Variants of an antibody Fv against 8-oxo-dGTP diphosphatase

The target is bacterial 8-oxo-dGTP diphosphatase: MIAVTAAVILHDGKVLIAQRALDKKLAGKWEFPGGKIEPGETPEACLIREIQEELGVIIEVERFFTETEYHYDTESIKLLAYIARWIDGDFQLAAHSQIQWVTPSELVGYDFAPADVPIVKKLFLTPFPISIKKPSNH

The starting Fv, numbered sequentially along each chain: VH: EVTLKESGPALVKPTQTLTLTCTFSGFSLNTDVIGVGWIRQPPGKALEWLANINHNDKKYYNPSLKNRLTISKDTSKNQVVLTMTNMDPVDTATYYCARVYQRELDVWGQGTMVTVSS VL: DIQMTQSPSSLSASVGDRVTITCLASEDIIFLLAWYQQKPGKAPKLLIYAADNLQSGVPSRFSGSGSGTDYTLTISSLQPEDFATYYCQQYNSRESTFGGGTKVEIK

All structures and outcomes here are computed predictions, and real binding may differ.

Problem. VH Val33 grazes target Ser105, and VH Arg103 grazes target Val108. Before VH V33H/R103I goes on the order sheet, is it expected to hurt binding?

Solution. Yes, predicted binding suffers, and the starting design remains the baseline. The mutant has no reliable placement on the target, so contacts cannot tell us which substitution is responsible.

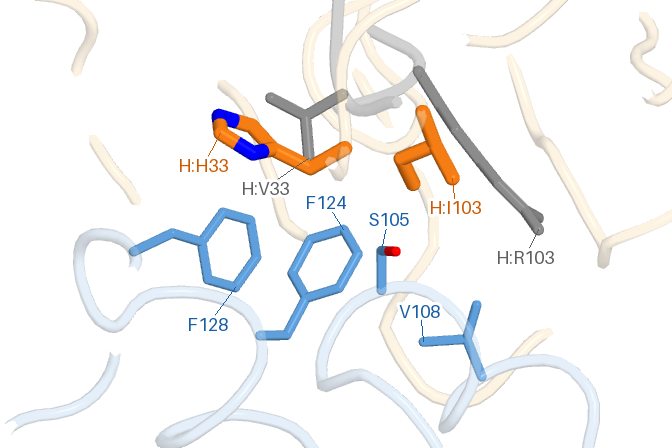
VH V33H/R103I, with old side chains gray, new ones orange, and target Ser105, Val108, Phe124 and Phe128 blue. Here and below, any dashes link polar atoms that lie close in one sampled model; a bond that most other predictions lack is treated as absent in the text.

Problem. Neither VH Thr31 nor VH Glu104 keeps a steady contact with the target. Does VH T31S/E104A weaken or strengthen the grip?

Solution. It strengthens the predicted grip and becomes the baseline. The new residues make no steady contact either, but VH Arg103 now rests against target Phe124. Removing the neighboring negative charge may free that arginine, although the two substitutions are not tested apart.

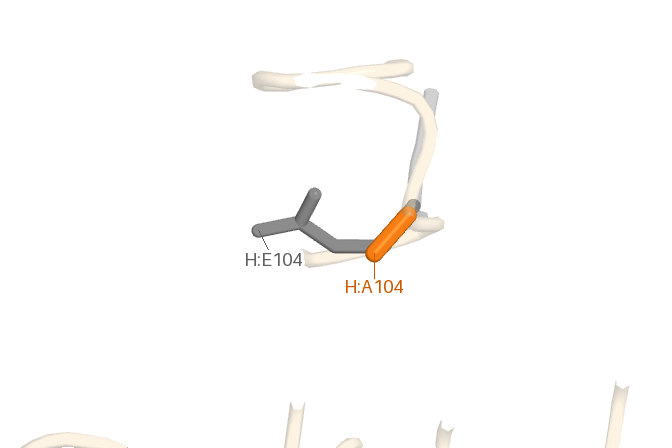
VH E104A, with no target residue near enough to draw.

Problem. VH Ser28 has no lasting target contact, while VL Ile30 lies against target Val108. Would VH S28T with VL I30M be preferred over the baseline?

Solution. Yes, it is predicted to bind better, and both substitutions carry forward. VL Met30 reaches target Val117 as well as Val108, though VH Arg103 loses its packing against target Phe124. Methionine's longer, flexible chain plausibly spans the valines, but the VH change may also contribute.

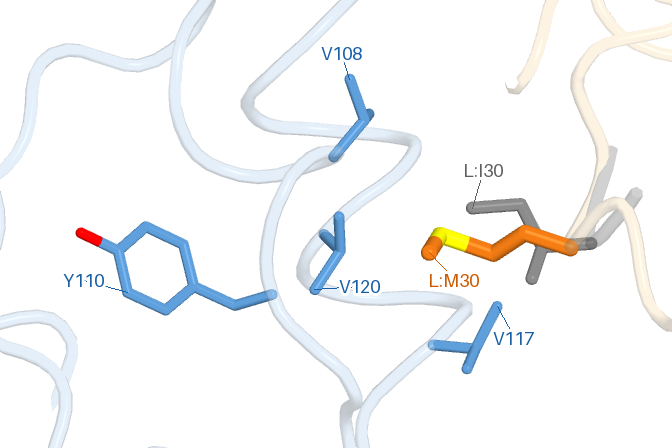
VL I30M beside target Val108, Tyr110, Val117 and Val120.

Problem. VL Met30 touches target Val108 and Val117, and VL Phe31 lies along Val117, Val120, Lys121 and Phe124 of a target helix. In which direction does VL M30W/F31Y push binding?

Solution. Sharply downward in the prediction, leaving no dependable bound arrangement. A bulky indole and an added hydroxyl may be more than this largely nonpolar surface accommodates.

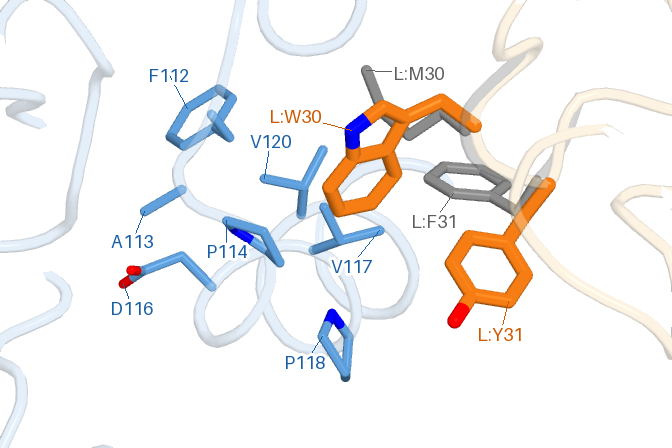
VL M30W/F31Y laid onto the baseline pose, near target residues including Phe112, Val117 and Val120.

Problem. VH Gln102 hydrogen-bonds to the backbone of target Phe124 and leans on Phe124 and Leu125. VL Ala50 makes a backbone hydrogen bond with target Lys121 and touches Leu125. If built, would VH Q102M with VL A50W beat the baseline?

Solution. Probably not; it is predicted to fall far short, with no trustworthy docking. Methionine cannot replace glutamine's side-chain hydrogen bond, and tryptophan may crowd the space alanine fits. Either could explain the loss.

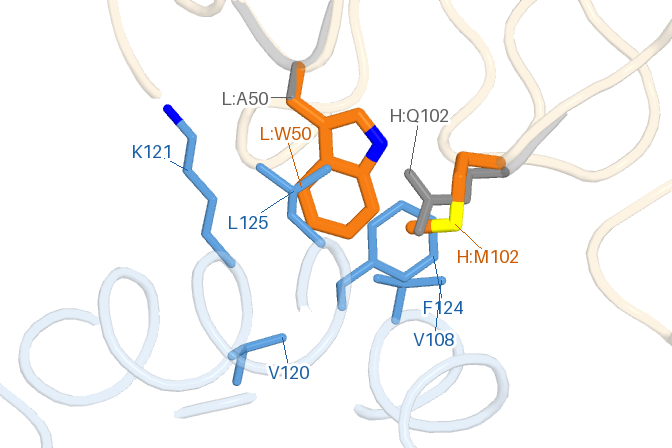
VH Q102M and VL A50W laid onto the baseline pose, near target Lys121, Phe124 and Leu125.

Problem. VL Phe31 covers the target helix, and VL Leu32 contacts target Val108 and Phe124. Before we order VL F31M/L32F, should we expect it to hurt binding?

Solution. Yes, modelled binding suffers badly, and the Fv's position becomes uncertain. The pair still offers one aromatic and one aliphatic side chain, which suggests that shape at each position matters beyond overall hydrophobicity.

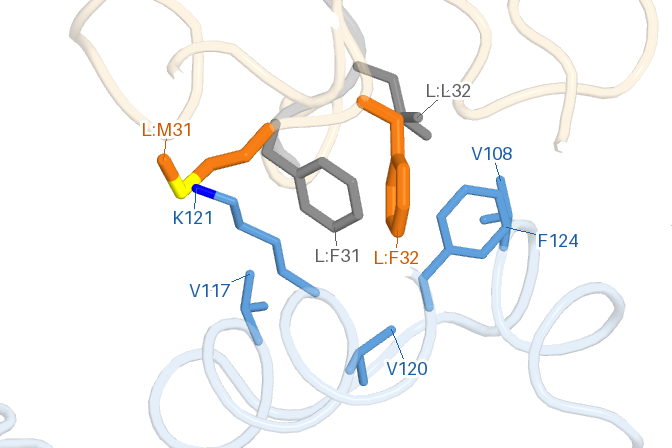
VL F31M/L32F with target Val108, Val117, Val120, Lys121 and Phe124.

Problem. Now consider VL Leu32 alone, set against target Val108 and Phe124. Would you say VL L32Y weakens or strengthens the grip?

Solution. It greatly weakens the predicted grip, and no convincing complex emerges. Here a single substitution is responsible: a rigid phenol ring probably fits poorly where the branched leucine sits.

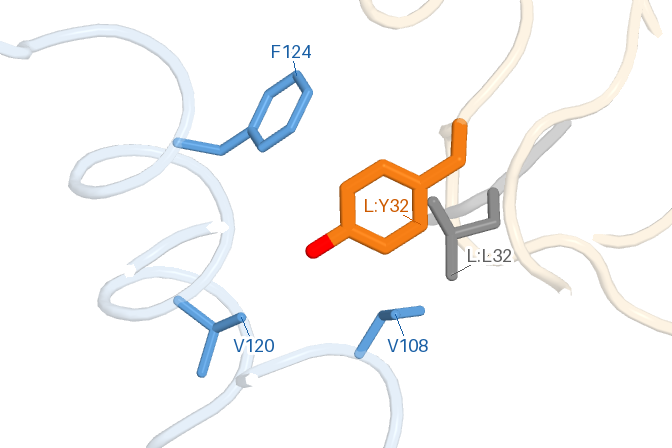
VL L32Y with target Val108, Val120 and Phe124.

Problem. VL L32S puts a small polar residue in place of the same leucine beside target Val108 and Phe124. Would this mutant be preferred?

Solution. No, the baseline is predicted to bind far better, and the mutant finds no settled position. Serine presumably gives up the nonpolar contact. Taken with tyrosine, it points to a need for a medium-sized hydrophobic side chain.

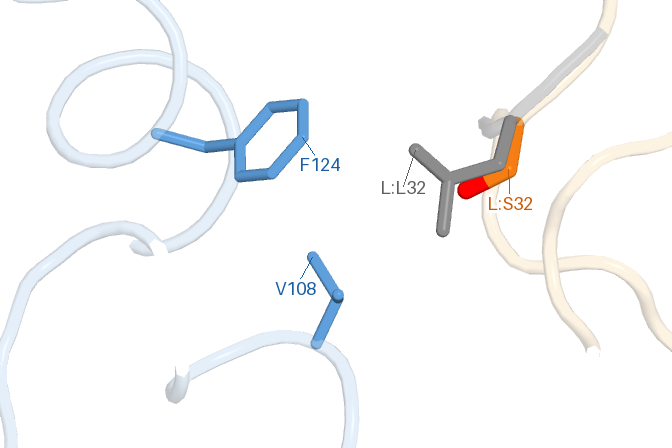
VL L32S laid onto the baseline pose, beside target Val108 and Phe124.

Problem. VH Arg103 only brushes target Ser105, Val108 and Phe124, whereas VL Met30 sits against target Val108 and Val117. Which way does VH R103P with VL M30T move binding?

Solution. Steeply downward, by prediction, with no reliable interface to inspect. Threonine may be too short to span the valines, and proline may distort CDR-H3; their effects cannot be separated.

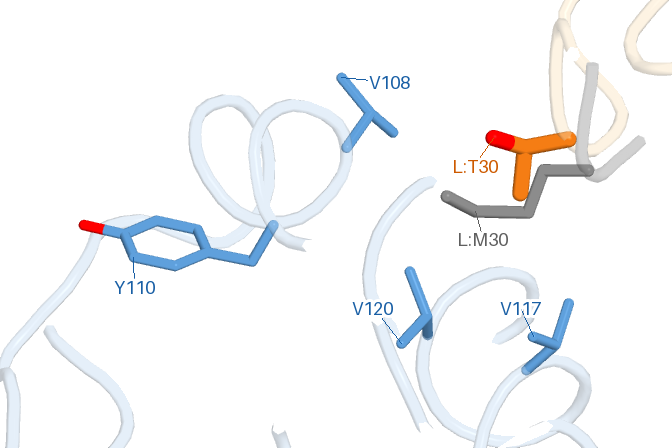
VL M30T with target Val108, Tyr110, Val117 and Val120.

Problem. VH Thr28 and VH Leu105 both lack steady target contacts. Assuming VH T28S/L105F were built, would it outdo the baseline?

Solution. Probably not; its computed binding falls short. Neither new residue engages the target steadily, so the contacts leave this result unexplained.

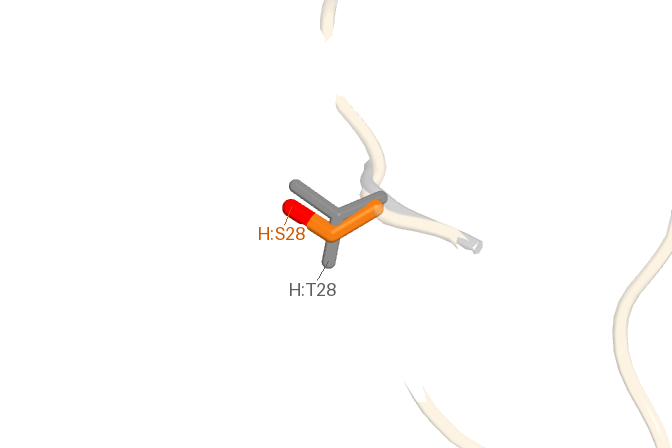
VH T28S, with no target residue within drawing range.

Problem. The ring of VL Phe31 meets target Val117, Val120, Lys121 and Phe124. Before VL F31Q joins the order, is it likely to harm binding?

Solution. Yes, predicted binding suffers severely, and the Fv cannot be placed with confidence. This mutant isolates the phenylalanine, whose broad nonpolar face a polar amide probably cannot replace.

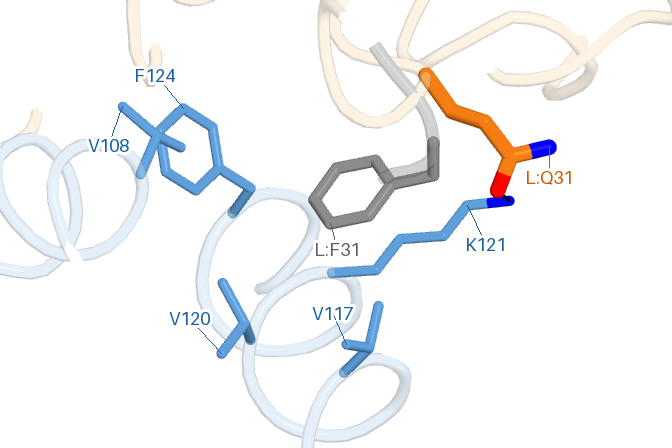
VL F31Q with target Val108, Val117, Val120, Lys121 and Phe124.

Problem. VL Phe31 on the target helix and VL Leu32 beside target Val108 share contact with target Phe124. Does VL F31Y/L32W loosen or tighten the hold?

Solution. It loosens the modelled hold greatly, and no credible binding arrangement remains. Both side chains grow, so crowding is a reasonable inference, in keeping with VL L32Y.

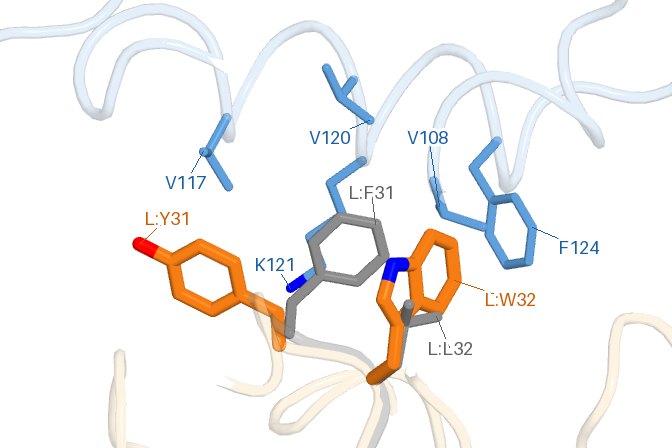
VL F31Y/L32W laid onto the baseline pose, near target Val108, Val117, Val120, Lys121 and Phe124.

Problem. VL Asn92, in CDR-L3, makes only glancing contact with target Val108. Would VL N92K be preferred for engaging the target?

Solution. Yes, it is predicted to bind better and becomes the baseline. VL Lys92 hydrogen-bonds to the backbone of target Val108, probably because its longer chain can reach the carbonyl. VH Arg103 also regains its packing against target Phe124, and VL Met30 extends to target Val120.

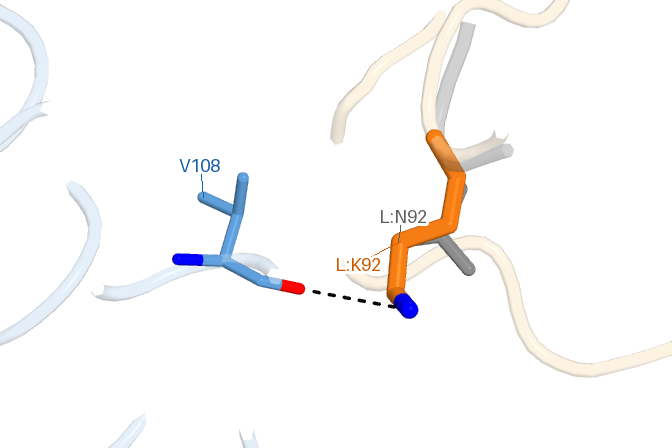
VL N92K beside target Val108.

Problem. VH Asp32 hydrogen-bonds to target Ser105, and VH Arg103 rests on target Phe124. In which direction does VH D32T/R103G push binding?

Solution. Downward, according to the prediction. VH Thr32 merely skims target Ser105, and VH Gly103 holds no steady contact. Packing also disappears between VH Gln102 and target Leu125, and between VL Met30 and target Val120. Losing the hydrogen bond and the arginine side chain together seems to loosen the wider interface.

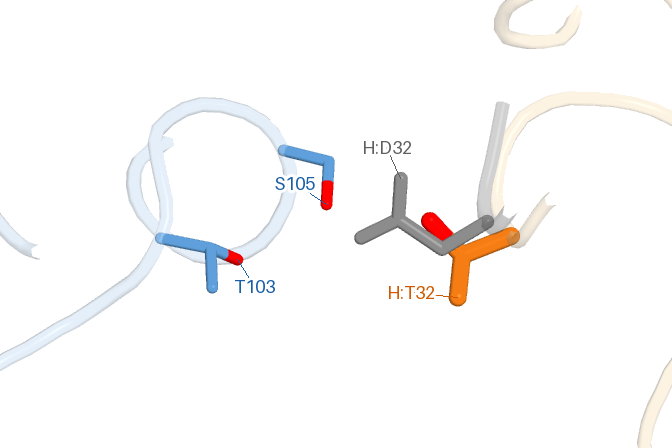
VH D32T with target Thr103 and Ser105.

Problem. VH Arg103 contacts target Phe124, while VL Ala50 touches target Leu125 and has its backbone hydrogen bond with Lys121. If made, would VH R103Y with VL A50E beat the baseline?

Solution. Probably not; predicted binding is far poorer, and the placement is unresolved. Glutamate may bring unwelcome bulk and charge against target Leu125, though the tyrosine could also be at fault.

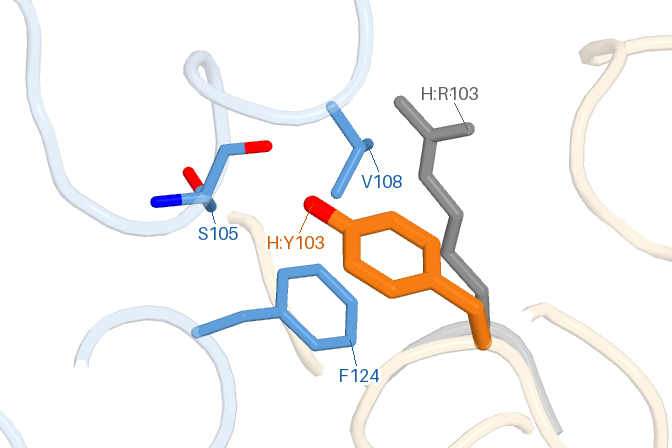
VH R103Y laid onto the baseline pose, near target Ser105, Val108 and Phe124.

Problem. VH Asp32 bonds to target Ser105, and VL Leu32 nestles against target Val108 and Phe124. Before we order VH D32R with VL L32K, is it expected to hurt binding?

Solution. Yes, computed binding suffers heavily, with no dependable complex. Lysine would put a charge on a nonpolar patch, and arginine may disrupt the bond to serine. Either or both may be responsible.

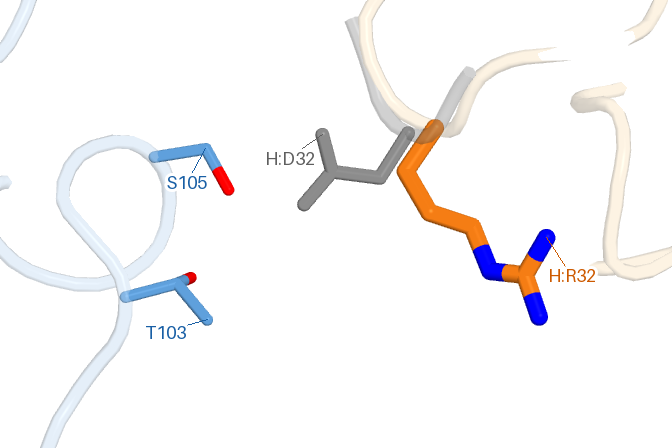
VH D32R laid onto the baseline pose, near target Thr103 and Ser105.

The best design carries VH S28T/T31S/E104A and VL I30M/N92K. It is predicted to bind far better than the start, with a confidently modelled interface.

Its sequence: VH: EVTLKESGPALVKPTQTLTLTCTFSGFTLNSDVIGVGWIRQPPGKALEWLANINHNDKKYYNPSLKNRLTISKDTSKNQVVLTMTNMDPVDTATYYCARVYQRALDVWGQGTMVTVSS VL: DIQMTQSPSSLSASVGDRVTITCLASEDIMFLLAWYQQKPGKAPKLLIYAADNLQSGVPSRFSGSGSGTDYTLTISSLQPEDFATYYCQQYKSRESTFGGGTKVEIK

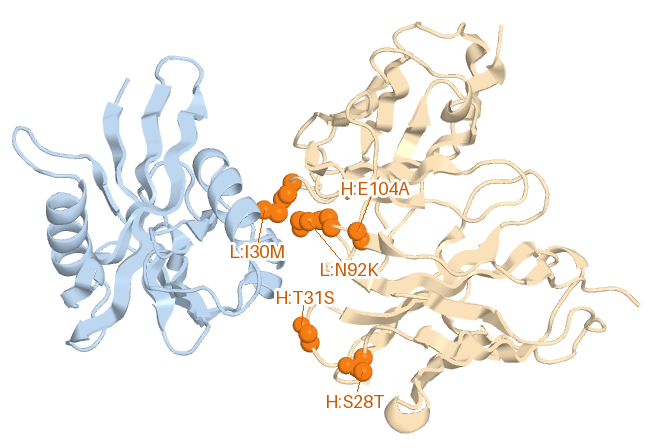
The final complex, with the target pale blue, the Fv pale orange and side chains that differ from the start as orange spheres.

What does this target want? The predictions favor a fitted nonpolar surface from CDR-L1 over target Val108, Val117, Val120 and Phe124: flexible methionine at VL 30, phenylalanine at VL 31 and leucine at VL 32. Single substitutions support the latter two most directly. Nearby, VL Tyr49 and the small VL Ala50 cover target Leu125, and VH Arg103 adds packing against target Phe124.

Around that patch, the favored design supplies polar partners. VL Lys92 and VH Gln102 bond to the target backbone at Val108 and Phe124, respectively, and VH Asp32 bonds to target Ser105. VL Asp52, never varied, forms a salt bridge with target Lys121.

The predictions argue against glutamine at VL 31 and against tyrosine or serine at VL 32. More tentatively, since the evidence comes from paired substitutions, they discourage other reshaping of VL 30 to 32, bulk or charge at VL 50, and replacing VH Asp32, Gln102 or Arg103.